The site on this target, a BON domain-containing protein from Chloroflexota, poses a problem of mixed chemistry. A helix displays bulky nonpolar side chains next to acidic ones, and an adjoining loop offers a histidine, a serine and polar backbone groups. An antibody must cover the nonpolar surface without leaving buried polar groups short of partners.

Target sequence: MFYQIKIEGHLSPLWEIEFEGLTITLEDSGETLLTGPVVDQAALHGLLKKIRDLGLPLVSAARLRPDQSEDSE

Starting antibody Fv, heavy and light variable domains: VH: EVQLVESGGGLVQPGGSLRLSCAASGFSINELPIHWVRQAPGKGLEWVAATLIRRDASTYADSVKGRFTISADTSKNTAYLQMNSLRAEDTAVYYCARESSPSMNALGYWGQGTLVTVSS VL: DIQMTQSPSSLSASVGDRVTITCRASQSIGLYLAWYQQKPGKAPKLLIYSVSFLQSGVPSRFSGSRSGTDFTLTISSLQPEDFATYYCQQSLNGFTFGQGTKVEIK

This is the structural model for those sequences.
Amino acid sequence: MFYQIKIEGHLSPLWEIEFEGLTITLEDSGETLLTGPVVDQAALHGLLKKIRDLGLPLVSAARLRPDQSEDSE
Amino acid sequence: EVQLVESGGGLVQPGGSLRLSCAASGFSINELPIHWVRQAPGKGLEWVAATLIRRDASTYADSVKGRFTISADTSKNTAYLQMNSLRAEDTAVYYCARESSPSMNALGYWGQGTLVTVSS
Amino acid sequence: DIQMTQSPSSLSASVGDRVTITCRASQSIGLYLAWYQQKPGKAPKLLIYSVSFLQSGVPSRFSGSRSGTDFTLTISSLQPEDFATYYCQQSLNGFTFGQGTKVEIK
Repeated sequence: MFYQIKIEGHLSPLWEIEFEGLTITLEDSGETLLTGPVVDQAALHGLLKKIRDLGLPLVSAARLRPDQSEDSE
Repeated sequence: EVQLVESGGGLVQPGGSLRLSCAASGFSINELPIHWVRQAPGKGLEWVAATLIRRDASTYADSVKGRFTISADTSKNTAYLQMNSLRAEDTAVYYCARESSPSMNALGYWGQGTLVTVSS
Repeated sequence: DIQMTQSPSSLSASVGDRVTITCRASQSIGLYLAWYQQKPGKAPKLLIYSVSFLQSGVPSRFSGSRSGTDFTLTISSLQPEDFATYYCQQSLNGFTFGQGTKVEIK
């Protein structure tokens, strides 16, 4: 499954090792997008816990599922 | 209060070794990247190295790669810069610095520096 | 290595002047650029991160902008405390500084 996680601020490249398998994109709005595959809910919770433990301000987390995104519960 | 205090500078001969310390207070060095930046007398700033201690992940400027090594003792909240095979061009004030936060990707906290002189 | 070419190397200005300092990156660095101020005998102080975001406590007369690989620090109305040396730094790869720009009182 693909997720897009947005955090406030711009991550330095030194943090990329913490987020292996995710693409890091810096936005002009002052936010960072972490985009990529998350294999299951346990992996998602682990990633969100890492973000919290690193003190990264979470803005949003969204599942990217173009064929099912708006019909999923 | 966040503080960084460098120590261990001094006079050393070319080819010698020296270890610098960066003692941190007000935060754990395991939390945020630590950088070393140097400034030769009368010259500009030169980035030397950085580490994310919790992942033992370090990167070095080409000018020091293979000669300088970052390490840490988290029980003392202290990072180290081991400098080997020193050259005259390594003469500088050495600063340690910390990123402001993971999300600011810039050096918001600096020590006062320690002078290293490499001279015969 | 990503090289940062800073210009001018020095300038003289009067209080109240508008001052601009430029850094050029040798390749695209996106938004991975910061500006620092340094006074003699002191450690550098962060002014701007990510091209245009002011560090807390930095006066609004400081601003940053980008056009392609050219980055500009602007001081809209120079104050007596602004006489210092200014450095840019890229943080995409290798964390390289520019050579510095010394701003002196005329």

All structures are predicted, and the effect of each substitution is judged from a model's score for the interface, with nothing measured. Numbering is sequential along each chain. Each step is compared with the parent sequence, meaning the best design up to that point.

In the starting model, heavy L32, P33, A50 and L52 and light F95 surround target L14 and W15. Heavy R54 and R55 form salt bridges with target E18. CDR-H3 runs along the target loop from G9 to S12, while light Y32 rests against target P13 and L26, and light S50 hydrogen bonds to target H10.

The first step combines heavy N105L with light F53L, and predicted affinity decreases. In the parent sequence, heavy N105 lies against target S12 and light F53 against target G30. The variant cannot be placed reliably, so its contacts are unknown. Replacing an amide with a hydrocarbon beside a polar loop may be costly, but this step does not separate the two substitutions.

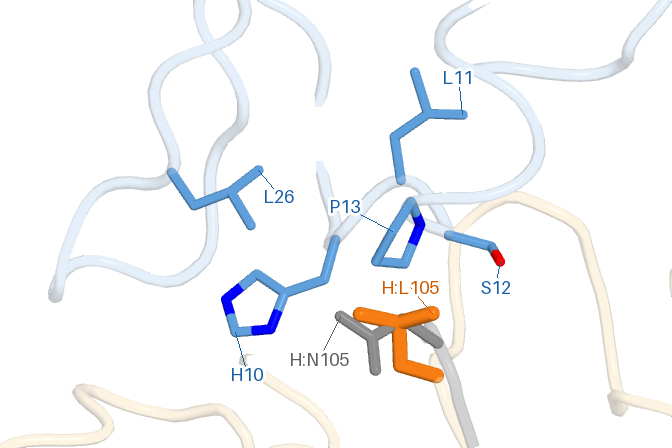
Heavy N105L near target H10, L11, S12, P13 and L26, with the old side chain in gray, the new one in orange and target residues in blue. The close-ups each come from a single predicted structure, whose polar contacts are dashed; the text follows the consensus of the predictions, so the two can differ.

Heavy L52Q is inferior by the score. The leucine, in CDR-H2, contacts target W15 and E18, whereas the glutamine variant yields no dependable model of the complex. A polar amide is plausibly a poorer neighbour for the tryptophan ring than a branched hydrocarbon.

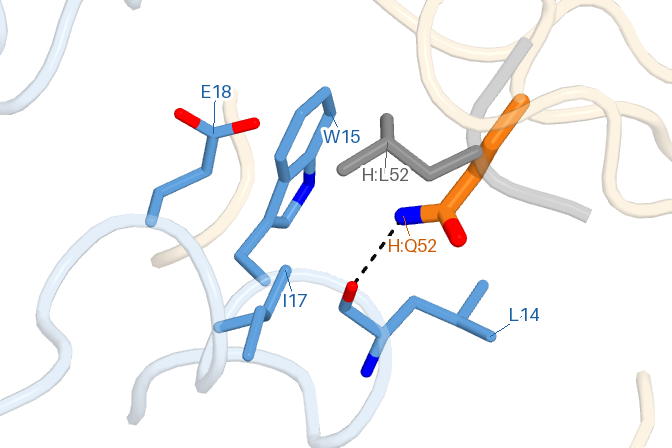
Heavy L52Q with target L14, W15, I17 and E18.

Light G94L leaves predicted affinity essentially unchanged. Neither glycine nor leucine at this CDR-L3 position makes lasting contact with the target, so the added bulk appears to have nothing to cover. A backbone hydrogen bond between heavy M104 and target H10 disappears at no evident cost. The starting design remains the parent sequence.

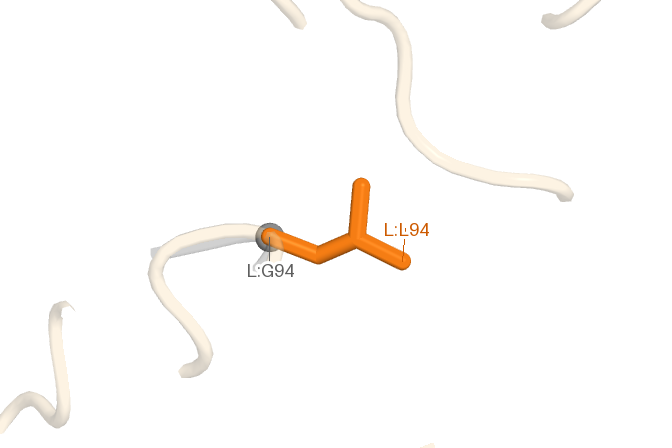
Light G94L, with no target residue close enough to be drawn.

The pair heavy A50D/E99P is predicted to weaken binding. Heavy A50 originally touches target L14, and heavy E99 hydrogen bonds to target S12 and W15. The variant's placement is too uncertain to read. Aspartate would put a charge beside a leucine, and proline would remove the hydrogen-bonding carboxylate while constraining the base of CDR-H3. Either could be responsible.

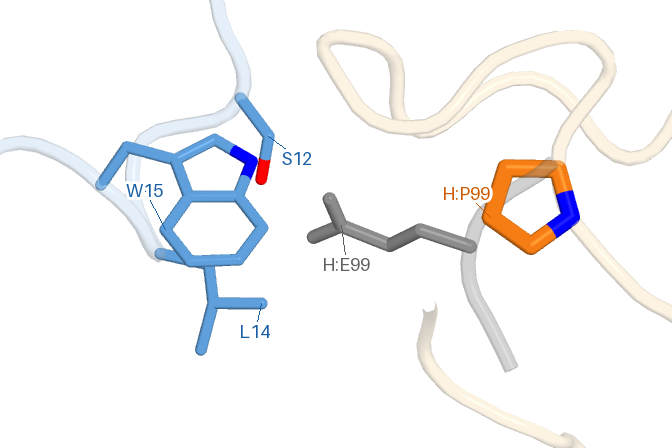
Heavy E99P with target S12, L14 and W15.

With light Y32L/F53L, the score is about level with that of the parent sequence. Light Y32 contacts target P13 and L26; its replacement keeps L26 but trades P13 for H10 and S12. Light L53 gives up the phenylalanine's contact with target G30. Elsewhere, heavy R55 gains a salt bridge with target E20, heavy P102 reaches target L54, and heavy N105 hydrogen bonds to the backbone of target S12. Heavy S103, heavy M104 and light L31 lose their links to target G9, H10 and D28, respectively.

These shifts may offset one another, and the pair is not kept. Since light F53L is tolerated here, heavy N105L becomes the likelier cause of the decline in the first step.

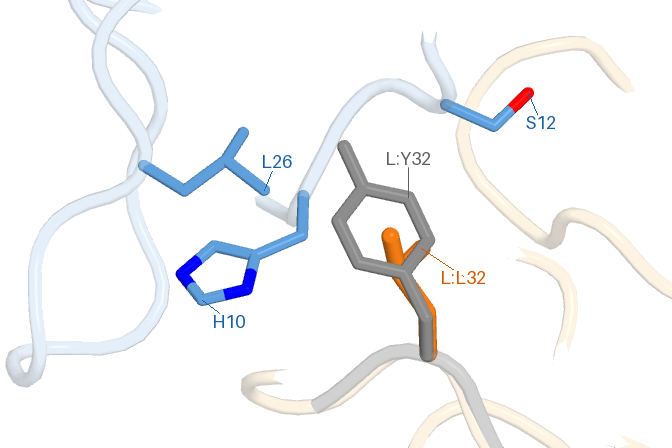
Light Y32L with target H10, S12 and L26, the old binder being laid onto the new pose.

On introducing heavy E31T/S101Y, predicted affinity increases. Heavy E31 only grazes target W15, and threonine is similarly marginal against target W15 and L54. Heavy S101 has no consistent partner, whereas tyrosine reaches target P57. CDR-H3 also engages the target loop more closely: heavy P102 and M104 gain backbone hydrogen bonds with target H10 and S12, respectively, and M104 meets target L11. Heavy L52 and P102 lose contact with target W15, and heavy E99 loses its bond to target S12.

An aromatic ring against proline is a favorable arrangement, but removing a negative charge near an acidic target could also help, so the gain belongs to the pair. Both substitutions enter the parent sequence.

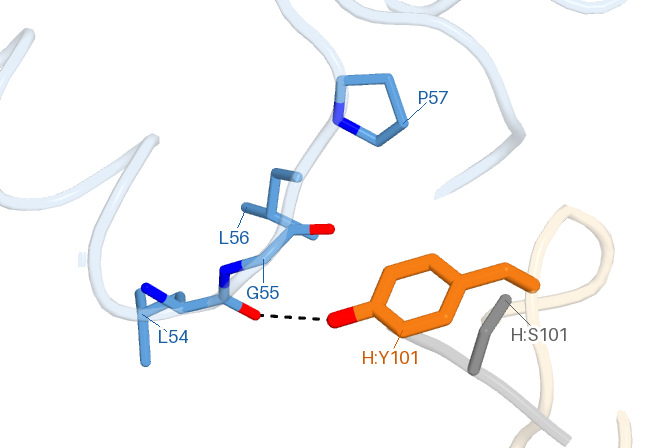
Heavy S101Y with target L54, G55, L56 and P57.

Light F53Y is predicted to weaken binding substantially. In the current parent sequence, the phenylalanine lies against target H10, S29 and G30. Tyrosine stays against G30 and hydrogen bonds to the backbone of target D28 and G30, but leaves H10 and S29. Heavy E99 regains its bond to target S12, while heavy M104 loses a backbone hydrogen bond to target W15. Satisfying the hydroxyl may pull the ring out of position, and the new bonds evidently do not compensate.

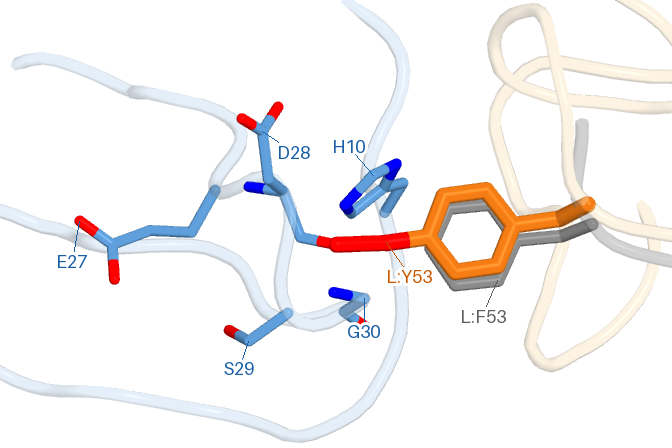
Light F53Y with target H10, E27, D28, S29 and G30.

For light Y32F, predicted affinity decreases sharply. Both rings contact target S12, P13 and L26, so the contacts do not explain the result. The hydroxyl is the only chemical difference, yet it cannot be called a general requirement, because leucine is tolerated here alongside light F53L in the earlier parent sequence.

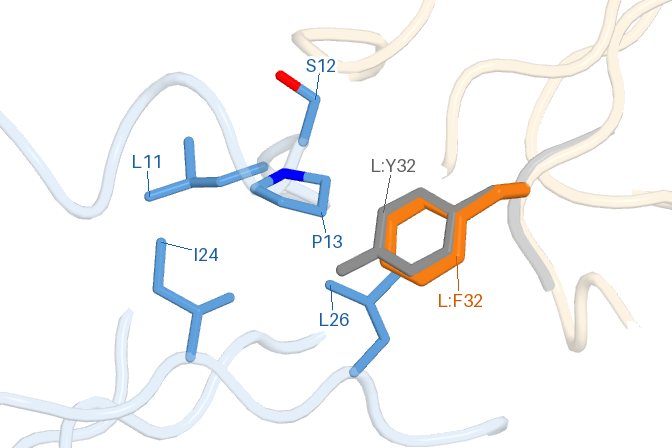
Light Y32F with target L11, S12, P13, I24 and L26.

The variant carrying light S50D is markedly inferior by the score. Aspartate, like serine, touches target H10 and hydrogen bonds to it. However, light F53 loses its contact with that histidine, while heavy E99 recovers its bond to target S12. A carboxylate costs more to remove from water than a hydroxyl and may be unwelcome near target E27 and D28, which could outweigh the preserved bond.

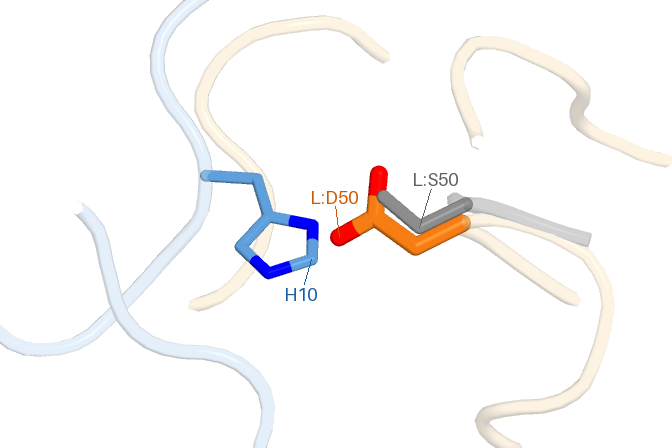
Light S50D with target H10.

Heavy S103A is superior by the score and is carried forward. Serine and alanine alike make only glancing contact with target H10, and the only contact gained is a salt bridge elsewhere, between heavy R55 and target E20. Removing a hydroxyl with no target partner may suit this stretch of CDR-H3, although the local contacts offer no clear explanation.

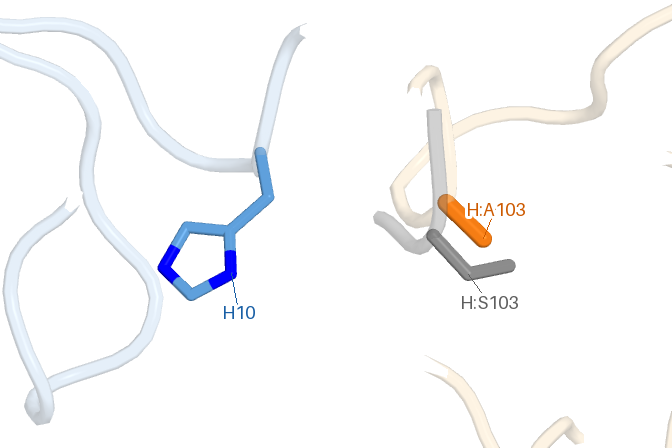
Heavy S103A with target H10.

Heavy P33F is predicted to strengthen binding, and it joins the parent sequence. Proline and phenylalanine at this CDR-H1 position have the same partners, target L14 and W15. The larger aromatic side chain presumably covers these nonpolar residues more completely, though releasing proline's constraint on the backbone could also contribute.

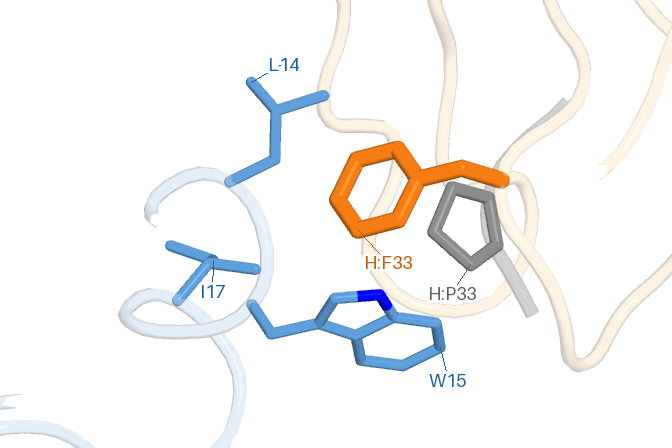
Heavy P33F with target L14, W15 and I17.

Predicted affinity holds steady with heavy M104L. Leucine preserves methionine's backbone hydrogen bonds with target H10 and S12 and its contacts with target L11 and W15. It adds contact with target L56 and a backbone hydrogen bond to W15, while heavy N105 loses a backbone bond with target H10. Either nonpolar side chain seems adequate where the main chain does much of the work, and methionine stays.

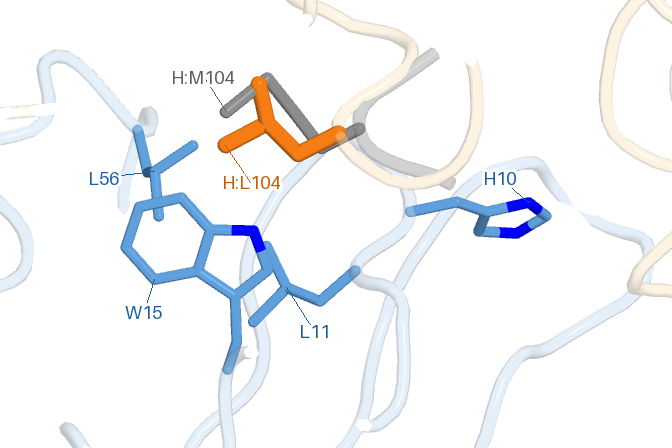
Heavy M104L with target H10, L11, W15 and L56.

Light F95Y is comparable to the parent sequence by the score and is not adopted. The ring remains against target L14, and the variant gains a hydrogen bond to target S12. That bond may do little more than replace those the two groups would otherwise make with water.

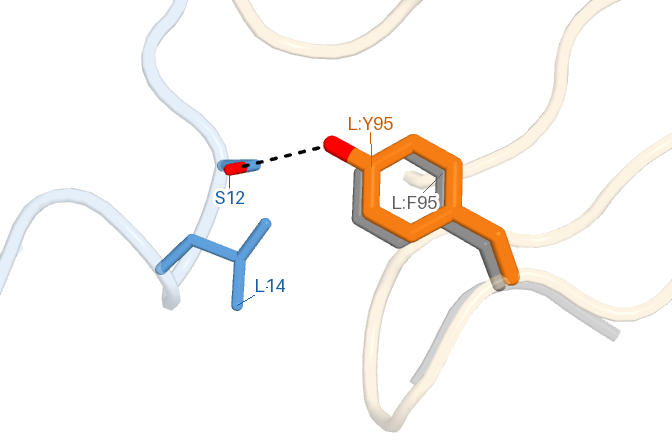
Light F95Y with target S12 and L14.

Heavy L32F likewise has no clear effect on predicted affinity. Phenylalanine keeps leucine's contact with target W15 and extends to target L54. In addition, heavy F33 reaches target I17 and heavy E99 bonds to target S12. The position appears to accept a larger nonpolar group without rewarding it, so leucine is retained.

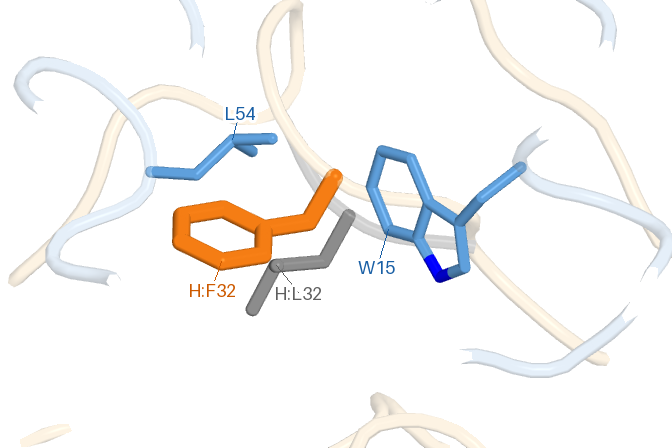
Heavy L32F with target W15 and L54.

Light G95 in place of phenylalanine, the substitution F95G, also leaves the score about where it was and is set aside. Glycine loses the contact with target L14 and finds no other. Together with the tyrosine variant, this suggests that the ring contributes little in this parent sequence, perhaps because heavy F33 already covers the same leucine.

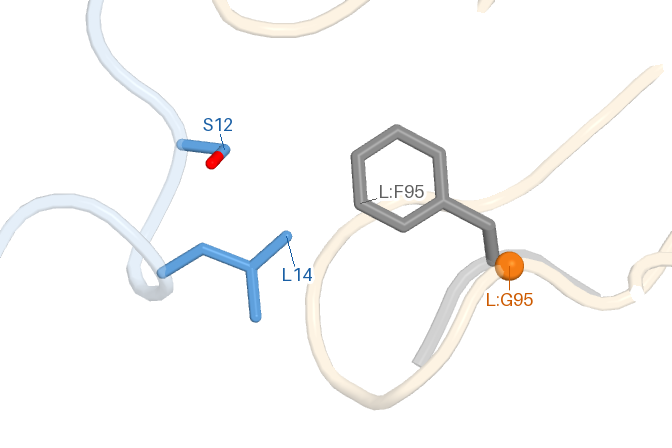
Light F95G with target S12 and L14.

Heavy F33Y is predicted neither to strengthen nor to weaken binding appreciably. Tyrosine maintains the contacts with target L14 and W15 and adds a hydrogen bond to the L14 backbone, while heavy L52 returns to target W15. The ring shared by both residues is probably the useful feature, and the parent sequence keeps phenylalanine.

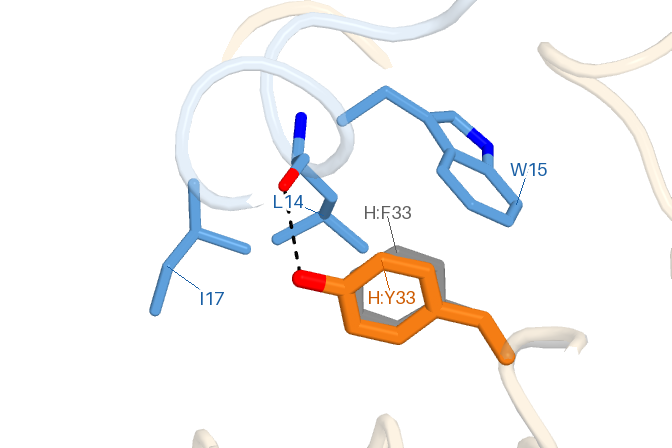
Heavy F33Y with target L14, W15 and I17.

With heavy Y101H, predicted affinity decreases steeply. The tyrosine at this stage spans target E8, L56 and P57. Histidine keeps only L56 of these and hydrogen bonds to the backbone of target G55. Heavy P102 and M104 lose their backbone bonds with target H10, and M104 leaves target L11. New contacts from heavy L52 and P102 to target W15, and from heavy A103 to target G9, do not make up the difference. The larger, less polar tyrosine ring may therefore both cover its own patch and hold CDR-H3 against the target loop.

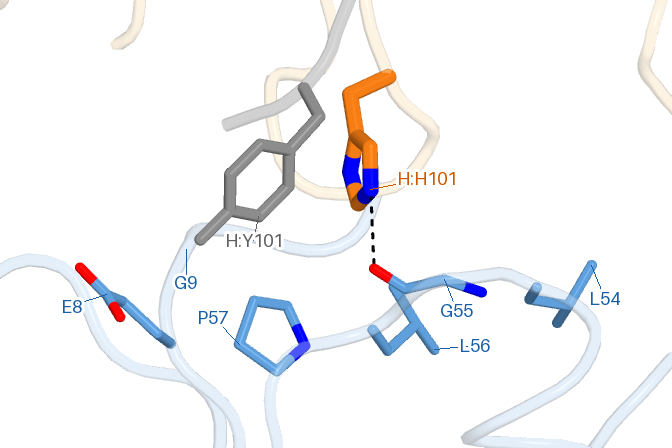
Heavy Y101H with target E8, G9, L54, G55, L56 and P57.

The best design overall carries heavy E31T/P33F/S101Y/S103A with an unchanged light chain. It is far superior to the starting design by the score, and its interface is predicted with confidence.

Final sequence: VH: EVQLVESGGGLVQPGGSLRLSCAASGFSINTLFIHWVRQAPGKGLEWVAATLIRRDASTYADSVKGRFTISADTSKNTAYLQMNSLRAEDTAVYYCARESYPAMNALGYWGQGTLVTVSS VL: DIQMTQSPSSLSASVGDRVTITCRASQSIGLYLAWYQQKPGKAPKLLIYSVSFLQSGVPSRFSGSRSGTDFTLTISSLQPEDFATYYCQQSLNGFTFGQGTKVEIK

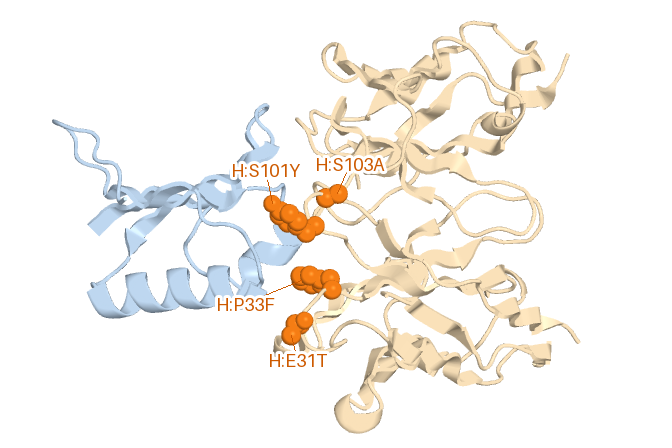
The whole final complex, with the target in pale blue, the binder in pale orange and side chains that differ from the start as orange spheres.

For this target, the predictions favor nonpolar cover over L14 and W15, with phenylalanine or tyrosine at heavy 33, leucine or phenylalanine at heavy 32, and leucine nearby at heavy 52. They favor tyrosine at heavy 101 against target E8, L56 and P57, alanine at heavy 103, and methionine or leucine at heavy 104, in a CDR-H3 whose backbone pairs with target H10 and S12. Heavy R54 and R55 complement the target's acidic E18, with R55 also reaching E20, although neither is varied. In the light chain, the preferred set is Y32 against target P13 and L26, with a small neutral S50 and a nonpolar F53 beside target H10. Light 94 and 95 appear permissive.

The predictions disfavor glutamine at heavy 52, histidine at heavy 101, aspartate at light 50, and even the modest exchanges light Y32F and F53Y. Heavy A50D, E99P and N105L also warrant caution, though each is tested only within a pair. An extra hydrogen bond to the target is not in itself enough to raise predicted affinity, and is best avoided where it displaces a well-seated aromatic ring.